# Mutational analysis of a minibinder against a deoxynucleoside kinase domain-containing protein

The target was a deoxynucleoside kinase domain-containing protein from Bdelloidea.

Target sequence: MLYNDPHRWGFTFQANAQMSLAKLHQQPAKAPVKVMERSIYSARYCFVENLYKNKILQPVEYEILKDCFEVLVSNDSCHLDLIVYLRTSPETCLERIKTRNRPEEHSITLDYLYQLHECHEQWLSSETRTMKTPVLIIDADQTREHVYSETNTHLINLASC

Starting binder sequence: MKKIKKGRAIVIELIALDMDEDEKIDFVLFLARIIAKLLGIKSHGLRAEPDPDGNVIEVPFKN

All structures and binding outcomes described here were predicted by computation, and none was tested experimentally.

## 1. M19R/F30H

In simulations of the complex, the M19R/F30H variant was predicted to bind more favorably than the starting design, and it became the incumbent. Loop residue 19 kept its contact with the target's L86 but left R144 and approached the like-charged R96. In the helix, H30 gave up phenylalanine's contacts with the target's T151 and N152 but hydrogen-bonded to the backbone of Y148. The binder's D26 also bonded to Y148 and replaced D18 and E23 as the salt-bridge partner of R144. This polar rearrangement may explain the gain, although neither mutation was tested alone.

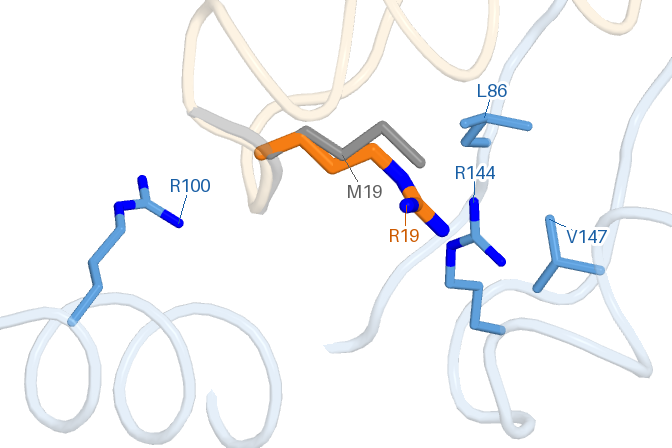
M19R beside the target's L86, R100, R144 and V147, with the old side chain in gray, the new one in orange and target residues in blue. The close-ups each come from a single predicted structure, whose polar contacts are dashed; the discussion ignores those that don't recur across predictions.

## 2. D18P/F61M

D18P/F61M gave a worse predicted binder, and the incumbent stood. The binder's loop residue D18 had formed a salt bridge with the target's R96, a hydrogen bond to T88 and a backbone hydrogen bond to R100. Proline lost all of these and merely rested against C93 and I97. M61 preserved phenylalanine's contacts with the target's P32 and V33, making position 18 the likelier cause.

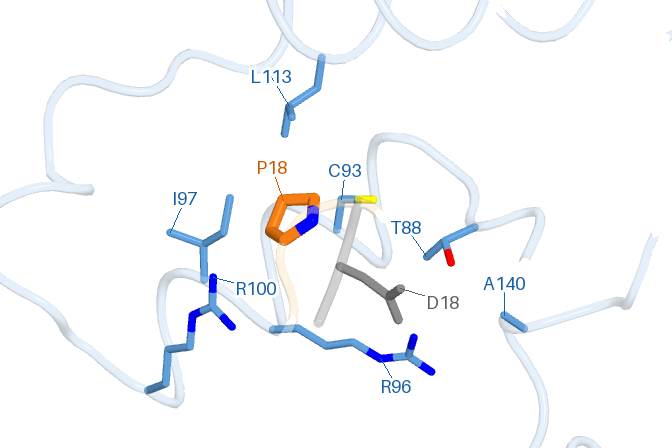
D18P among the target's T88, C93, R96, I97 and R100.

## 3. P60L

The P60L variant's predicted grip on the target was about as tight as before, and the mutation was not kept. Proline, in the binder's C-terminal loop, had lain against the target's A31, whereas leucine only grazed K30 and A31. This peripheral contact appeared to matter little.

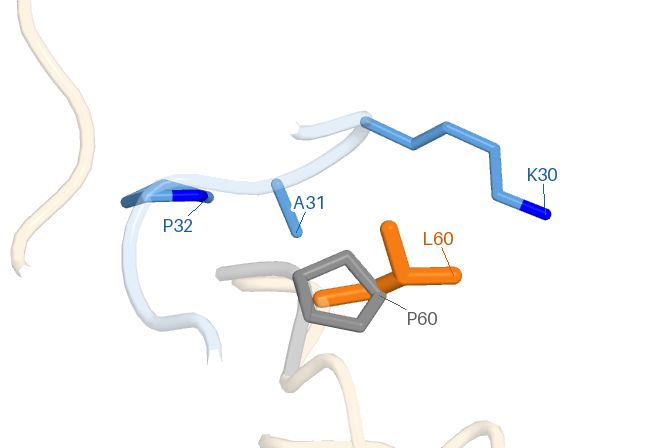
P60L near the target's K30, A31 and P32.

## 4. L14V

Modeling suggested that L14V cost the binder affinity, so leucine was retained. Both residues, in the binder's first strand, made backbone hydrogen bonds with the target's M36. Leucine, however, reached V84 and L86, while the shorter valine touched V35 instead, probably leaving that hydrophobic patch underfilled.

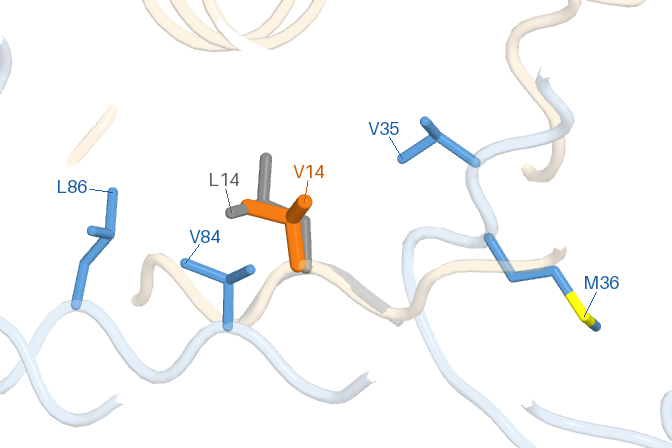
L14V with the target's V35, M36, V84 and L86.

## 5. D18S/N55D

Predicted binding worsened with D18S/N55D, and the pair was discarded. Serine kept the hydrogen bonds to the target's T88 and R100 but replaced the R96 salt bridge with a neutral hydrogen bond. The binder's D55 reproduced asparagine's contacts with the target's L24 and E37. Losing the charge at 18 was a plausible cause, although the new charge at 55 may have contributed.

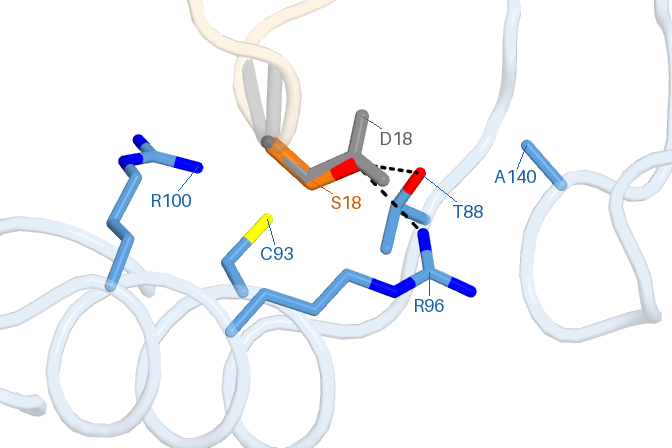
D18S with the target's T88, C93, R96 and R100.

## 6. D18P/F27Y

Under D18P/F27Y, modeled binding was worse, and neither mutation was adopted. Proline again removed the binder's polar links to the target's T88, R96 and R100. In the helix, Y27 kept phenylalanine's contacts, reached the target's V147 and hydrogen-bonded to T151. Any benefit from tyrosine could not be separated from the effect of proline.

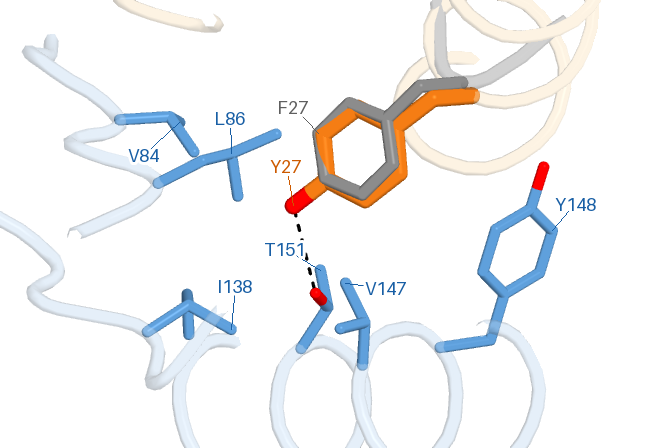
F27Y against the target's V84, L86, V147, Y148 and T151.

## 7. D18T

The D18T variant was predicted to bind less favorably than the incumbent and was set aside. Threonine touched the target's C93 and I97 and kept the backbone bond to R100, but lost the T88 hydrogen bond and R96 salt bridge. Made alone, this mutation directly supported a preference for aspartate, probably because its carboxylate serves both partners.

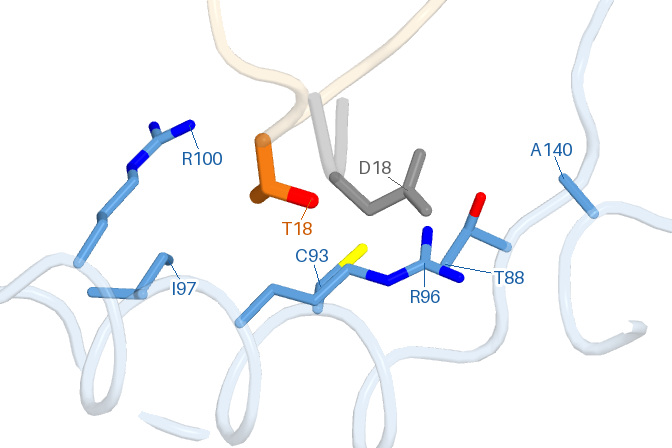
D18T among the target's T88, C93, R96, I97 and R100.

## 8. L17P

L17P brought essentially no change in predicted binding and was not carried forward. The loop leucine had leaned on the target's H120, whereas proline only brushed L86 and R100. Unlike its neighbor D18, the binder's L17 seemed dispensable.

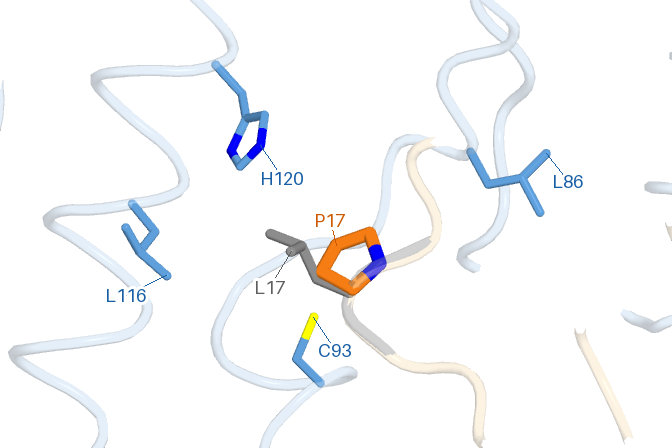
L17P near the target's L86, C93, L116 and H120.

## 9. V59L

The V59L variant's modeled grip was far looser than before, so valine stayed. In the binder's second strand, V59 had paired through its backbone with the target's V33. Leucine touched V33 but lost that hydrogen bonding. The β-branched valine favors strand geometry, and the longer leucine may have pushed the pairing apart.

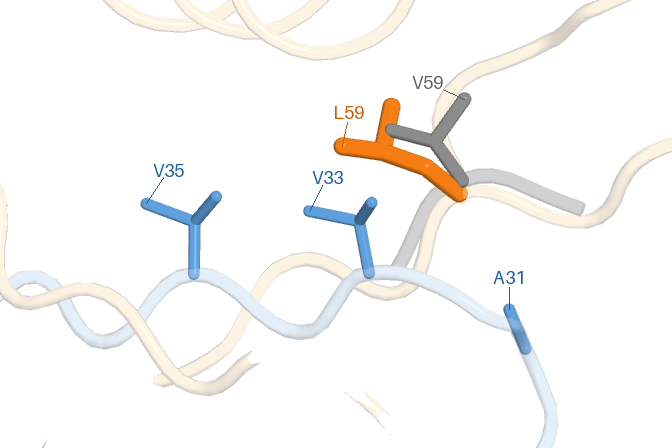
V59L beside the target's A31, V33 and V35.

## 10. V11R

Modeling suggested that the binder gained affinity with V11R, and this variant became the incumbent. Arginine preserved the first strand's backbone bonds to the target's D81 and L82 and its contact with L80. It gave up valine's packing against K34 and M36 but hydrogen-bonded to the backbone of the target's H25 and Q27. That long polar reach apparently outweighed the nearby positive charge of K34.

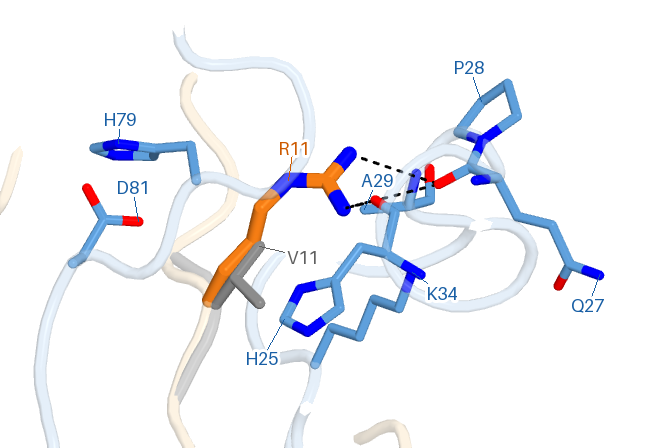
V11R with the target's H25, Q27, K34, H79 and D81.

## 11. N55Q

Predicted binding held with N55Q, leaving the incumbent in place. Just before the binder's second strand, glutamine touched the target's L24 and paired with the backbone of E37, as asparagine had. The extra methylene found no new partner.

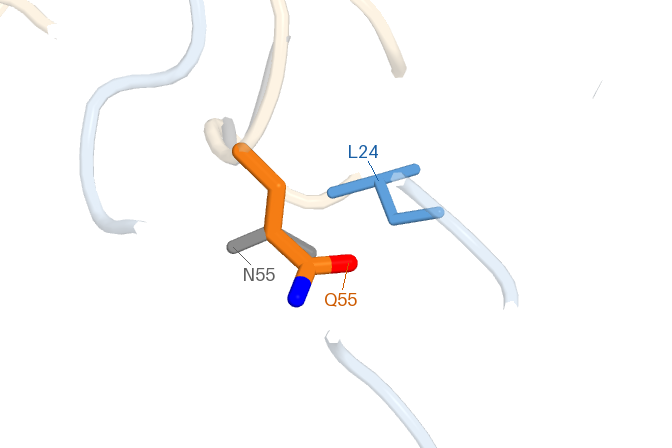
N55Q next to the target's L24.

## 12. A9V/N55Q

Under A9V/N55Q, computed binding was better, and both mutations entered the incumbent. Just ahead of the binder's first strand, alanine had touched only the target's P32, whereas valine also reached A29. Q55 again matched asparagine's contacts. Because N55Q alone had been neutral, the added nonpolar packing of V9 was the probable source of the gain, which came even though the binder's R11 lost its bond to the target's H25.

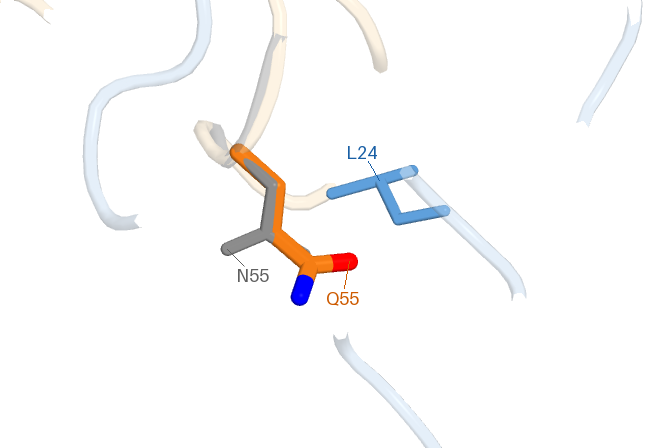
N55Q, as made together with A9V, beside the target's L24.

## 13. E13F/L17R

In simulations, the E13F/L17R variant was predicted to bind about as favorably as the incumbent, and it was not adopted. The binder's E13, in the first strand, had hydrogen-bonded to the target's S39 and S42. Phenylalanine kept the backbone pairing but exchanged these side-chain bonds for broader packing that included M36, L80, I83 and W123. R17 lay against the target's H120, as leucine had. Packing may have compensated for the lost polar bonds, although neither mutation was isolated.

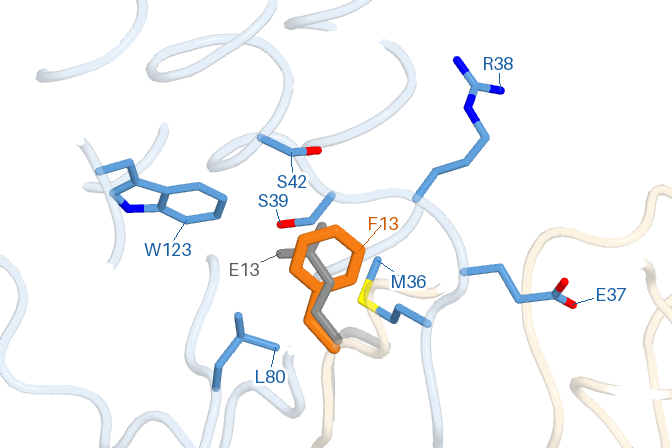
E13F among the target's M36, E37, R38, S39, S42, L80 and W123.

## 14. L14I/D20E

L14I/D20E produced a much worse predicted binder and was rejected. Like valine before it, isoleucine touched the target's V35 and lost V84 and L86. The binder's loop residue E20 kept aspartate's salt bridge with the target's R102. Since isoleucine is as large as leucine, the results at 14 suggested that β-branching, rather than size alone, was unfavorable. D20E may nevertheless have added to the loss.

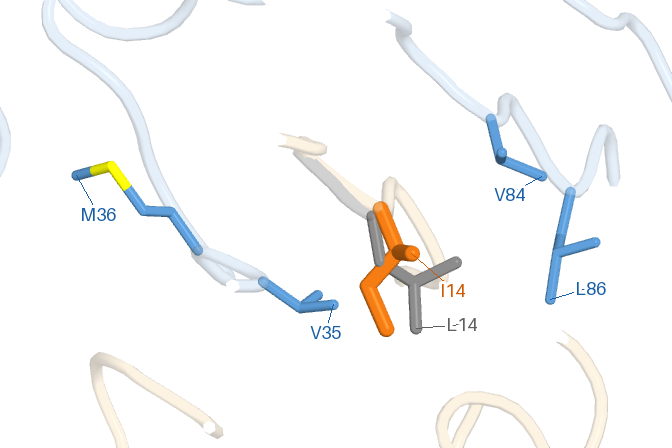
L14I with the target's V35, M36, V84 and L86.

## 15. D18L/Q55W

The D18L/Q55W variant's predicted grip was much looser, and the incumbent was kept. Leucine, like threonine, met the target's C93 and I97 but lost the bonds to T88 and R96. The binder's W55 retained its backbone pairing and extended its contacts to the target's L21 and R38. Removing the carboxylate again probably hurt, but the contacts did not explain why this loss was so large.

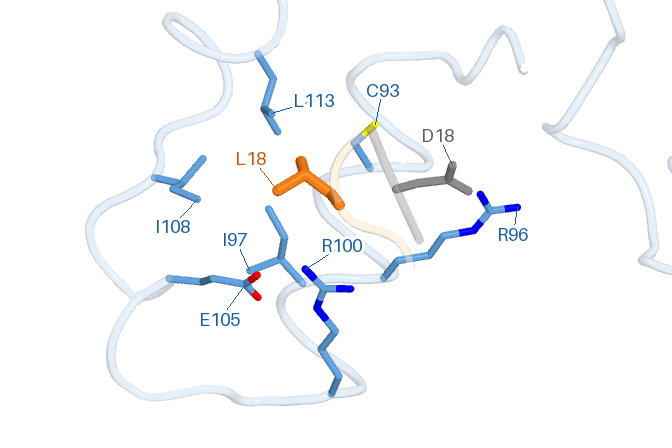
D18L among the target's C93, R96, I97, R100 and I108.

## 16. I12M/H30Y

Modeling suggested that the binder retained its affinity with I12M/H30Y, and the incumbent was unchanged. In the first strand, methionine preserved isoleucine's backbone pairing and its contacts with the target's V35 and L82. Y30 kept histidine's hydrogen bond to the target's Y148 backbone and exchanged contact with T151 for N152. The binder's D26 lost its bonds to R144 and Y148 without evident net cost.

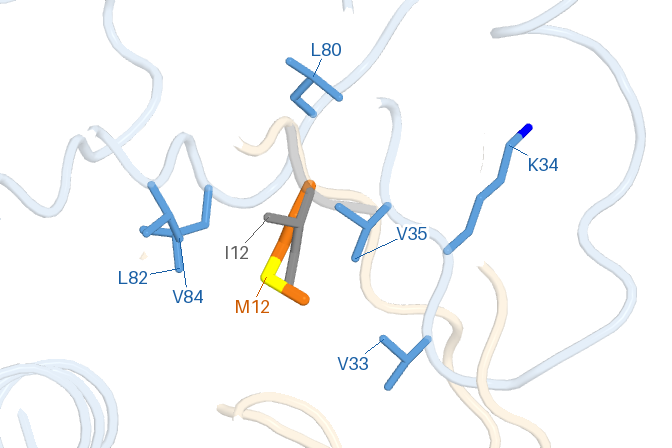
I12M with the target's V33, K34, V35, L82 and V84.

## The best design and what the target favors

The best design carried A9V/V11R/M19R/F30H/N55Q. It was predicted to bind far better than the starting design, with a confidently modeled interface.

Final binder sequence: MKKIKKGRVIRIELIALDRDEDEKIDFVLHLARIIAKLLGIKSHGLRAEPDPDGQVIEVPFKN

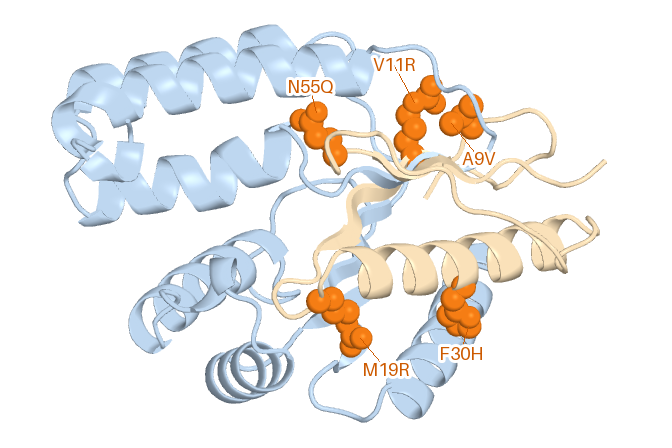
The final complex, with the target in pale blue, the binder in pale orange and side chains that differ from the start as orange spheres.

The predictions favored an interface built on strand pairing. Binder residues 10–15 ran between the target's P32–M36 and D81–L86 segments, while residues 55–59 paired with V33–E37. Within these strands, leucine was preferred at 14, where it reached the target's V84 and L86, and valine at 59, where it maintained the backbone pairing. Arginine was favored over valine at 11, although its bonds to the target's H25 and Q27 were absent from the final model. Valine at 9 probably helped by covering the target's A29 and P32.

Beyond the strands, the models favored acidic residues facing the target's arginines, above all the binder's D18 against R96, accompanied by D20 against R102 and E23 against R100. The binder's helix presented the aromatic F27 to the target's V84, L86, Y148 and T151. A hydrogen-bonding ring at 30 appeared suitable, with histidine favored jointly with R19. Binder positions 12, 13, 17 and 60 tolerated the substitutions tried, as did position 55 for glutamine. The predictions argued against removing the carboxylate at 18, placing a β-branched residue at 14 or lengthening valine to leucine at 59.